# Nanobody replacements against a SnoaL-like protein

The target is a SnoaL-like protein from Actinomycetes, possibly one domain of a longer chain. Its site combines leucine-rich helix and strand surfaces with polar and charged residues.

Target sequence: MNCLHRLMVSHHDHLADWLSEGKPGSFQAFLDAHDPDFSLVTVPGELLDLAALRSGLSRGGGSRPGLRIRISDMTHLIPGVCQFREQHEVDNRVVDMRIVTAVVRDGRVLGLQETARPVAED

Starting binder, a 116-residue nanobody: EVQLVESGGGLVQAGGSLGLSCSASGLSFSDYANGWYRQAPGKQREFVARISRGGSTKYADTVKGRFTISRDNAKNTVYLQMNSLKPEDTAVYYCSSDFLNIVEYWGQGTLVTVSS

Predicted complex (target, then binder):
Amino acid sequence: MNCLHRLMVSHHDHLADWLSEGKPGSFQAFLDAHDPDFSLVTVPGELLDLAALRSGLSRGGGSRPGLRIRISDMTHLIPGVCQFREQHEVDNRVVDMRIVTAVVRDGRVLGLQETARPVAED
Amino acid sequence: EVQLVESGGGLVQAGGSLGLSCSASGLSFSDYANGWYRQAPGKQREFVARISRGGSTKYADTVKGRFTISRDNAKNTVYLQMNSLKPEDTAVYYCSSDFLNIVEYWGQGTLVTVSS
């Protein structure tokens, strides 16, 4: 595994730890992994900066008991740019799936663009 | 503690109108997407309307043209105006807030009964 894969896994593990258990420091570690110029294109097509991300997630500690986030199928497009599957599970049941393009600069997440995949109902 | 509280439910005749509101404590609706869902007895909860953090709206096909979602960020309140009500609109209506479809809050619901 390379640095980009480890960064994406760590980034999402910190978020999942915050949301599932409210672990001390996990939210801060998640926030610290972002470039100051970070932007996110959400599934519905909204642009968020880091301040908006912090504000929206700051009340969410412990709100998703049993949540895990699994990263898989990573493709490296060019240096600092990858695509992967992001799967959300609660108690081993898949509740959300996304395809994500990530841009990394200087070891920090500069950009994310997310699209949703329908969760299989079968 | 985050709490969402719906109000405005009641009994209304078919063809009538009813306005629902949802107030929040413990979070700012301006940071969130907000929505209304409904659940009739014995049925699955279904999407009704959503307003994004940026103010864009989306509606279920079954309510388009009859229902309007709006939000007043200064009052920390989201509204659902329901016009031309039908008996099939009878349900418990739930207010929701979400961020990135990963942080979610729900109200306790308010009953709307549409009589023929």

All structures and binding outcomes here are computed, and none is measured. Numbering runs sequentially along each chain, without an antibody scheme. Each mutant is compared with the parent, the best design up to that point.

## 1. R53E and I102F

Binder Arg53, in CDR2, touches target Leu48 and forms a salt bridge with Glu46. In CDR3, Ile102 contacts target Leu19, Leu67 and His88, and its backbone hydrogen-bonds to Arg64. The pair of replacements is predicted to reduce affinity. No reliable pose emerges. Charge repulsion from Glu46 or crowding by the new ring could be responsible.

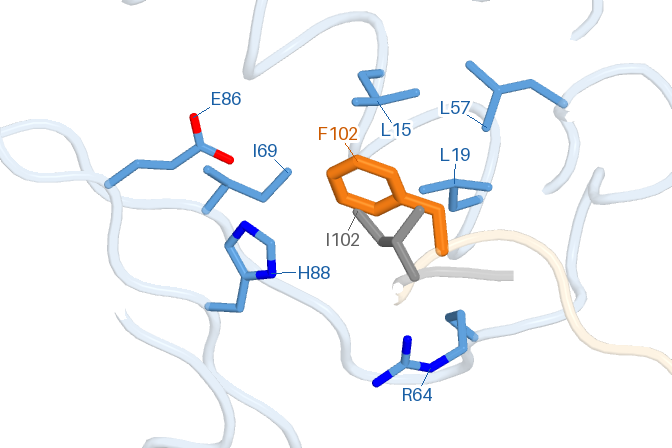
I102F near target Leu19, Arg64 and His88, with the old side chain gray, the new one orange and target residues blue. Here and below, any dashes link polar atoms that lie close in one sampled model; the description keeps to bonds found in a majority of the models.

## 2. F99Y and L100N

In CDR3, Phe99 lies against target Leu48, Leu53, Gly56 and Leu57. Leu100 contacts target Leu40 and Thr42, with a backbone hydrogen bond to Arg98. In predicted binding, the parent has a large advantage. The mutant's pose is uncertain. Both replacements add polarity against largely nonpolar surface, probably making burial costlier.

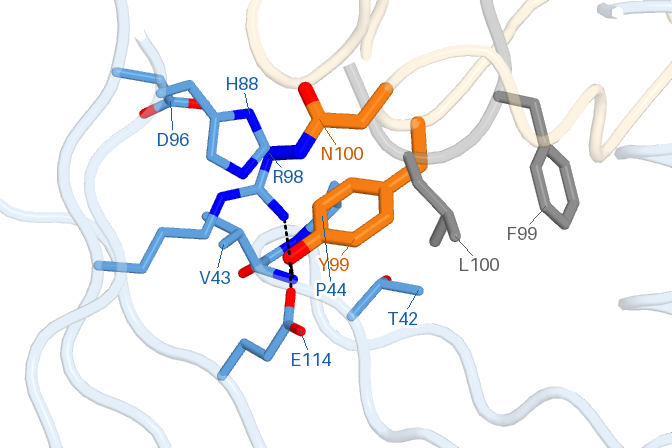
F99Y and L100N with target Thr42, His88, Asp96 and Arg98.

## 3. G26Y and G54R

The backbone of CDR1 Gly26 hydrogen-bonds to target Arg59, while CDR2 Gly54 only grazes Glu46. We'd expect binding on par with the parent's. Tyr26 keeps the backbone bond, Arg54 rests against Glu46, and binder Tyr105 picks up target Ser63. These added contacts apparently contribute little, and the parent stays.

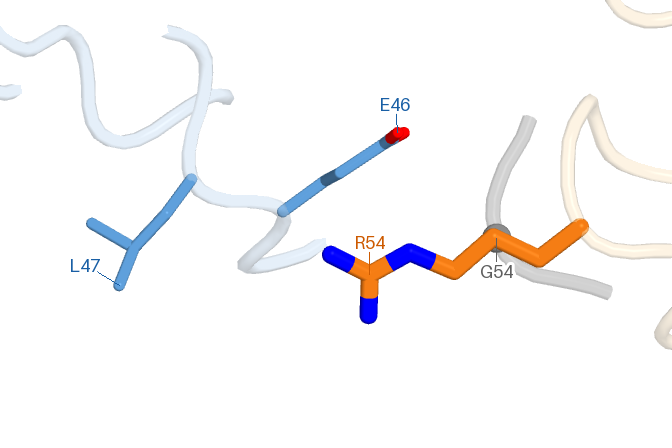
G54R beside target Glu46 and Leu47.

## 4. F99H

This replacement changes only the binder ring that meets target Leu48, Leu53, Gly56 and Leu57. Should it be adopted, the target is predicted to be held far more weakly. The mutant cannot be placed with confidence. Histidine is smaller and more polar than phenylalanine, which likely suits the leucines poorly.

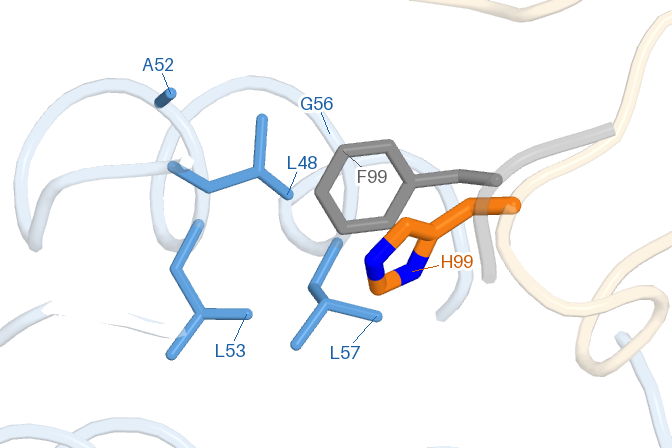
F99H, laid onto the parent's pose, with target Leu48, Leu53, Gly56 and Leu57.

## 5. I102L

Binder Ile102 sits against target Leu19, Leu67 and His88. The replacement is predicted to enhance affinity. Leu102 gives up Leu67 but keeps the rest, including the backbone bond to Arg64. Binder Asn101 gains its own backbone bond to Arg64, and Val103 reaches target Leu57. Moving the side-chain branch outward may let CDR3 seat better without losing hydrophobicity. This mutant becomes the parent.

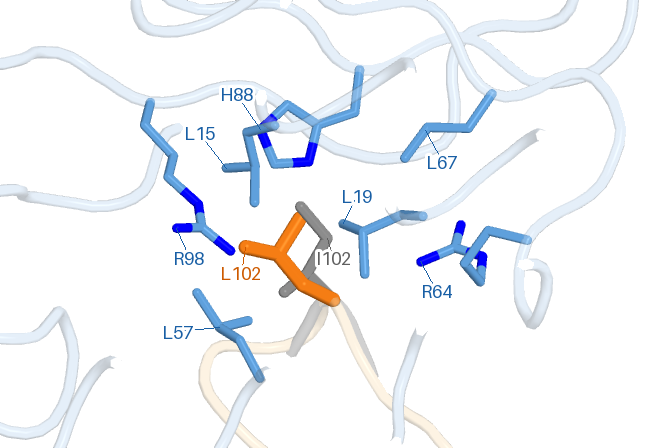
I102L among target Leu19, Leu57, Arg64, Leu67 and His88.

## 6. F99V and L102F

Binder Phe99 covers the leucine patch around target Gly56, and Leu102 meets Leu19 and His88. Predicted binding favors the parent by a wide margin. No dependable pose results. Valine may be too short for the patch, or phenylalanine too bulky at 102, and the pairing leaves this open.

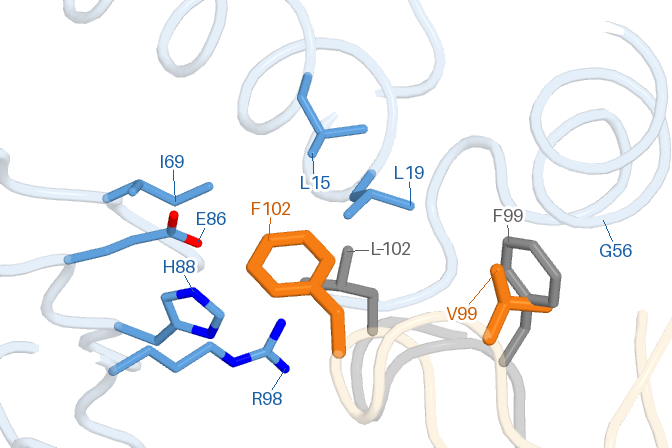
L102F and F99V with target Leu19, Gly56, His88 and Arg98.

## 7. D31S

CDR1 Asp31 hydrogen-bonds to target Ser55. For this mutant, expected binding is about equal to the parent's. Ser31 makes a bond to the same partner, suggesting that the contact needs no negative charge. The parent keeps Asp31.

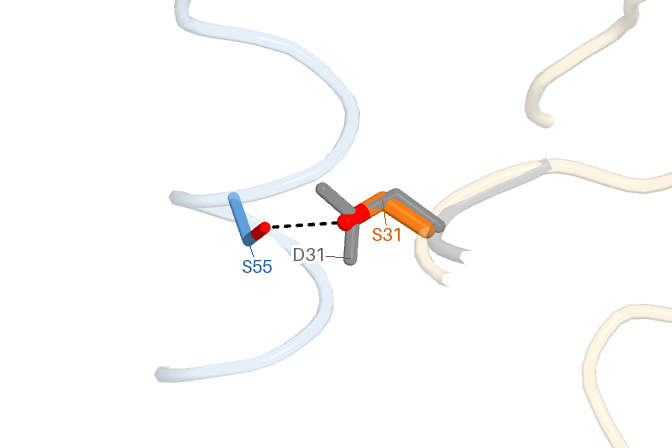
D31S beside target Ser55.

## 8. R53K and L100F

Binder Arg53 pairs with target Glu46, and Leu100 rests on the strand residues Leu40 and Thr42. With both replacements, the modelled hold on the target is far weaker. The pose is unresolved. Although charge and hydrophobicity are conserved, lysine lacks arginine's broad bonding group and phenylalanine needs more room, so shape may matter at either position.

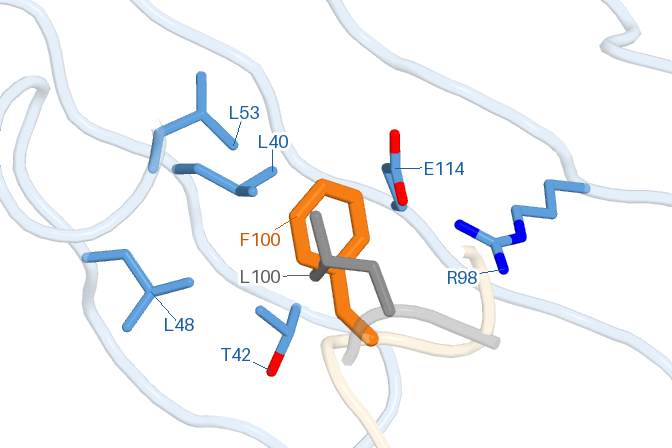
L100F near target Leu40, Thr42, Leu48 and Arg98.

## 9. F99N and Y105H

Binder Phe99 occupies the leucine patch, while CDR3 Tyr105 hydrogen-bonds to the backbone of target Arg59. Together the replacements lower predicted affinity. There is no trustworthy pose. A small amide would cover leucines poorly, and the shorter histidine might not reach Arg59.

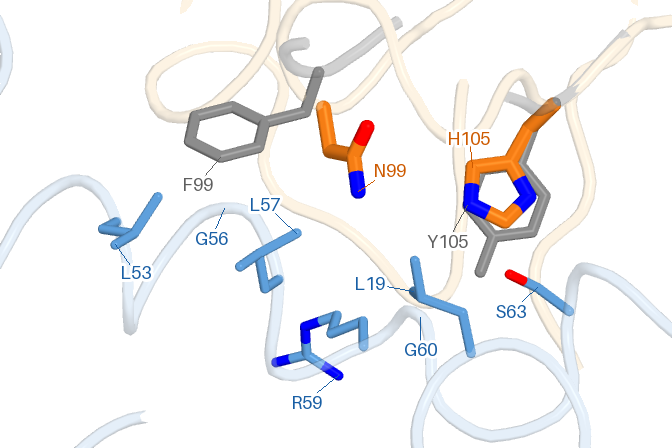
F99N and Y105H, laid onto the parent's pose, with target Leu53, Gly56, Leu57 and Arg59.

## 10. R53S and F99Y

Binder Arg53 supplies the salt bridge to target Glu46, and Phe99 lies on the nearby leucines. In computed binding, the advantage goes heavily to the parent. The mutant finds no convincing placement. Serine cannot form the salt bridge and tyrosine brings a hydroxyl to a nonpolar patch, so both may contribute.

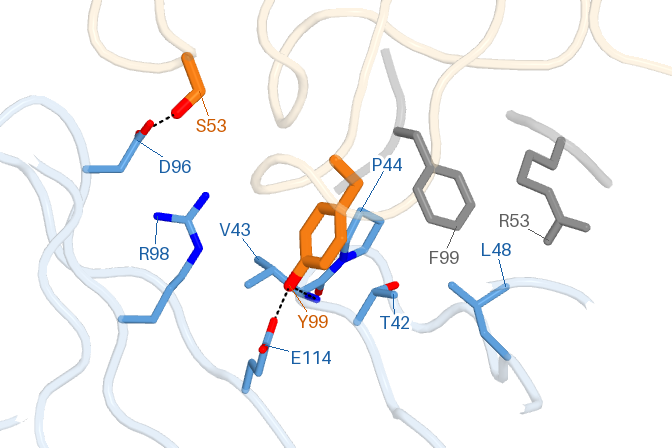
F99Y and R53S with target Thr42, Leu48, Asp96 and Arg98.

## 11. S28T and F29S

Neither Ser28 nor Phe29, both in CDR1, touches the target consistently. We'd expect this mutant to bind more strongly than the parent. Thr28 and Ser29 also make no lasting contact, so the interface does not explain the gain, though altered loop shape might. Both replacements carry forward.

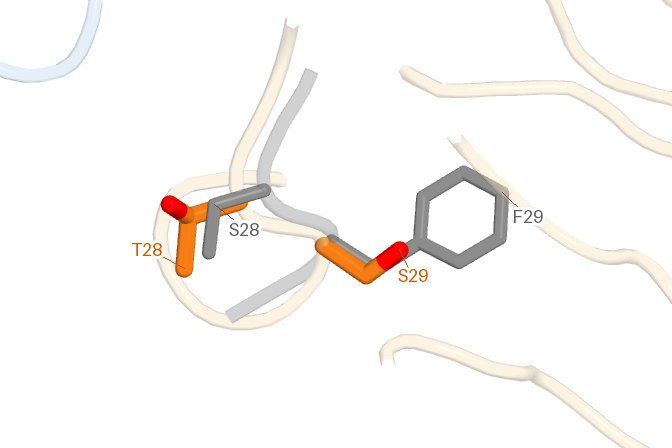
S28T and F29S, with no target residue close enough to draw.

## 12. K58E and D98N

Binder Lys58 in CDR2 and Asp98 in CDR3 have no persistent target partners. With these replacements adopted, the target is predicted to be held more tightly. The new residues have no such partners either, but binder Leu102 gains target Leu57, while Asn101 loses its hydrogen bond to target Asp96. A shift in CDR3 is plausible, though neither replacement can be credited alone. This mutant is the new parent.

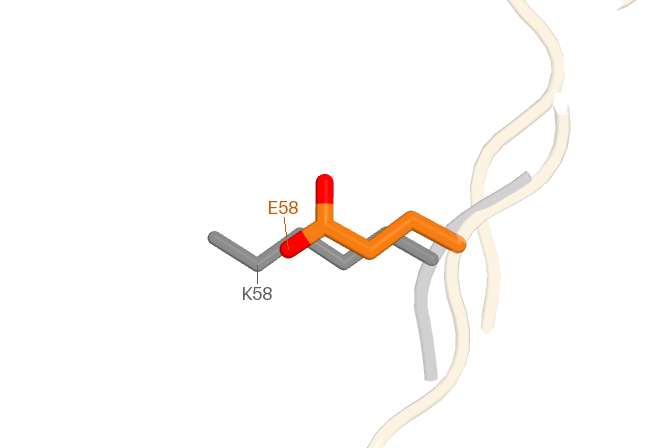
K58E, with no target residue near enough to show.

## 13. F99Y

Binder Phe99 still contacts target Leu48, Leu53, Gly56 and Leu57. Adding a hydroxyl sharply reduces predicted affinity. Tyr99 hydrogen-bonds to the backbone of target Ala52 and keeps Gly56 and Leu57, but loses Leu48 and Leu53. Binder Asn101 regains target Asp96, and Leu102 reaches Leu15. The new contacts apparently cannot make up for poorer coverage of the leucine patch.

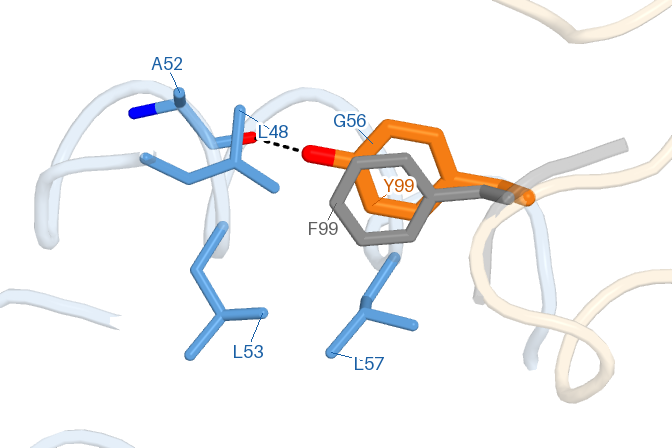
F99Y with target Leu48, Ala52, Leu53, Gly56 and Leu57.

## 14. G26R and F99N

Binder Gly26 now only brushes target Arg59, while Phe99 remains on the leucines. The predicted comparison strongly favors the parent. No clear pose forms. Arg26 could repel Arg59, but losing the nonpolar ring is the likelier cause, given the earlier results at 99.

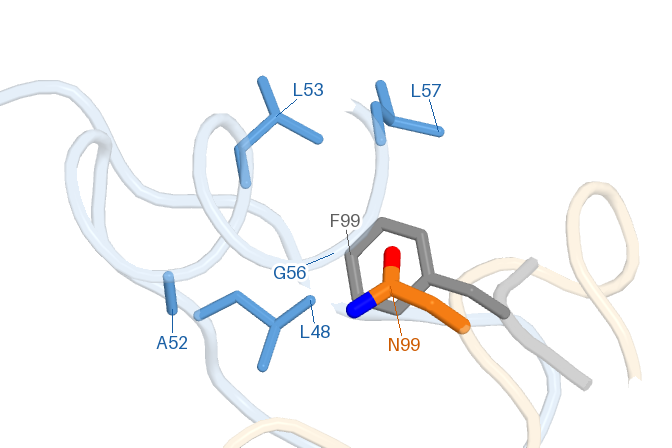
F99N near target Leu48, Leu53, Gly56 and Leu57.

## 15. G26M and F99I

These replacements alter the same binder positions, one skimming target Arg59 and one covering the leucine patch. We'd expect much weaker binding than the parent's. Met26 makes a backbone bond to Arg59. Ile99 touches Leu48 and Gly56 but misses Leu53 and Leu57, and binder Leu102 and Val103 also lose Leu57. Hydrophobicity without the ring's reach seems insufficient, although Met26 is not tested alone.

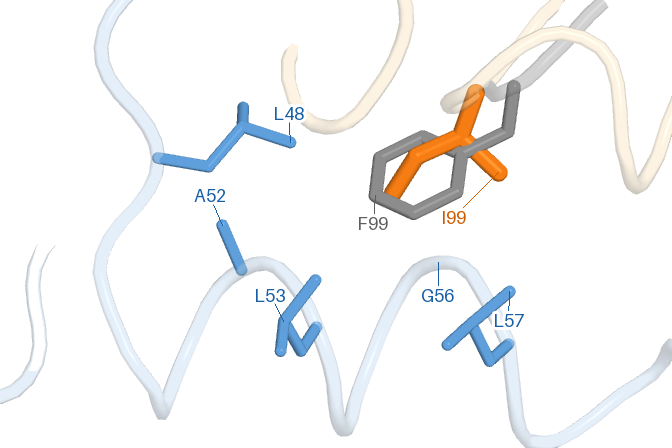
F99I with target Leu48, Leu53, Gly56 and Leu57.

## 16. N101D and V103D

In CDR3, the Asn101 backbone bonds to target Arg64, and Val103 contacts Leu57 and Gly60. Adopting both is predicted to loosen the hold on the target greatly. The binder's placement becomes unreliable. Despite the target's nearby arginines, Asp103 would put charge against a leucine, and Asp101 may repel target Asp96.

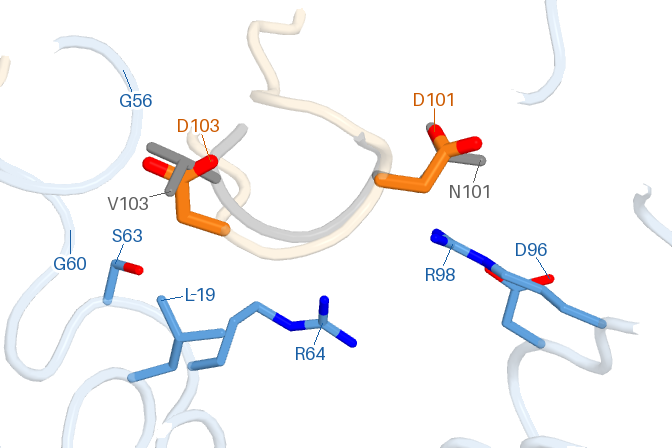
V103D and N101D with target Gly60, Arg64, Asp96 and Arg98.

## 17. F99I and L100Y

Binder Phe99 spans the leucine patch, and Leu100 lies on target Leu40 and Thr42. These replacements greatly reduce modelled affinity. Without a credible pose, the cause is uncertain: isoleucine probably underfills the patch, while tyrosine may crowd the strands.

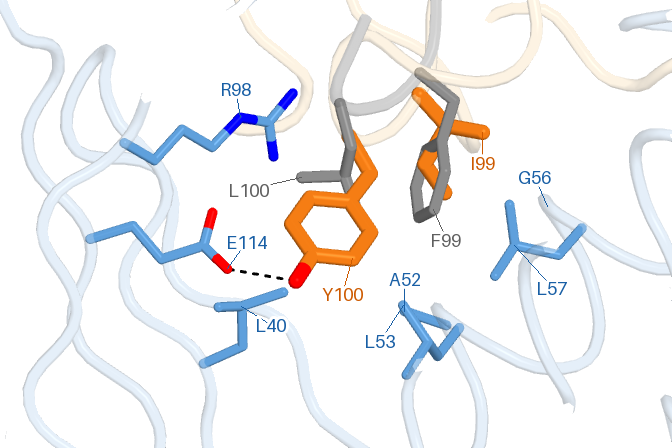
L100Y and F99I with target Leu40, Leu53, Leu57 and Arg98.

## 18. F99H

This replacement returns in the current parent, where Phe99 still meets target Leu48, Leu53, Gly56 and Leu57. Predicted binding gives the parent a large advantage. His99 retains only Gly56 and Leu57, and binder Asn101 loses its backbone bond to target Arg64. As with tyrosine, a more polar ring leaves Leu48 and Leu53, suggesting that aromaticity alone is not enough.

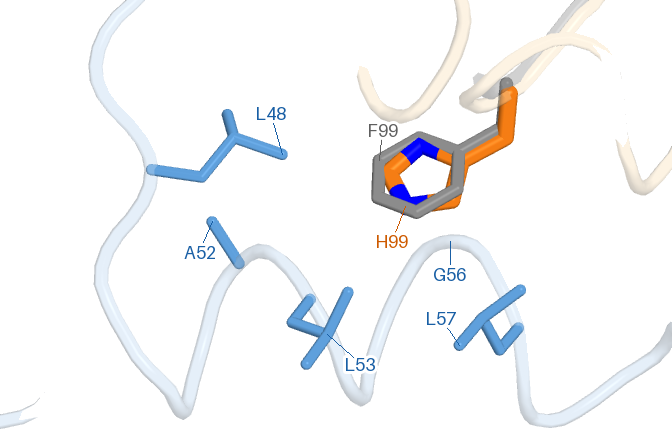
F99H beside target Leu48, Leu53, Gly56 and Leu57.

## 19. A33T

CDR1 Ala33 makes no regular contact with the target. Expected binding is on par with the parent's. Thr33 makes none either, which probably explains the tie, and the parent stays.

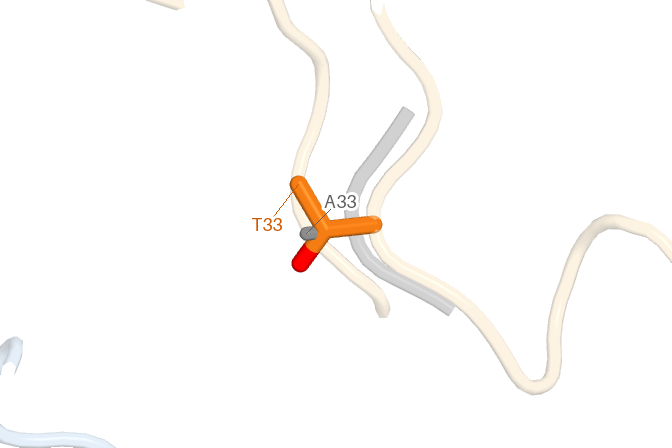
A33T, with no target residue within drawing range.

## What this target wants

The best design overall is mutant 12, carrying S28T, F29S, K58E, D98N and I102L. It is predicted to bind far better than the starting nanobody, with moderate confidence in the modelled interface.

Final sequence: EVQLVESGGGLVQAGGSLGLSCSASGLTSSDYANGWYRQAPGKQREFVARISRGGSTEYADTVKGRFTISRDNAKNTVYLQMNSLKPEDTAVYYCSSNFLNLVEYWGQGTLVTVSS

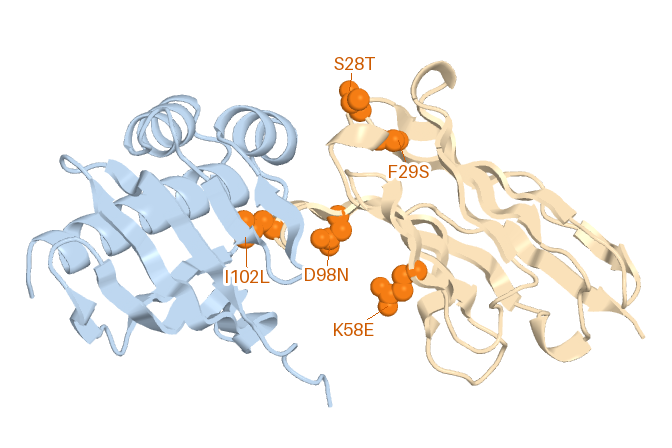
The final complex, with the target pale blue, the binder pale orange and side chains that differ from the start as orange spheres.

The predictions favor a largely hydrophobic CDR3. Binder position 99 prefers phenylalanine, spanning target Leu48, Leu53, Gly56 and Leu57. Leucine at 102 outperforms isoleucine and meets target Leu19, Leu57 and His88. Leu100 on target Leu40 and Thr42, and Val103 on Leu57 and Gly60, appear worth keeping, though both are changed only alongside other positions.

Polar contacts surround this core. The binder backbone at 100 to 102 bonds to target Arg98 and Arg64, while Tyr32 and Tyr105 bond to the target backbone at Gly56 and Arg59. Binder Arg53 pairs with target Glu46, although its contribution is never isolated.

The predictions argue against polar or smaller residues at 99 and, less directly, against aromatic rings at 100 or 102 and paired aspartates at 101 and 103. Binder positions 26, 31, 33 and 54 tolerate some change without benefit. The paired replacements at 28 and 29, and at 58 and 98, improve predicted binding without steady contacts of their own, so positions outside the interface also deserve testing.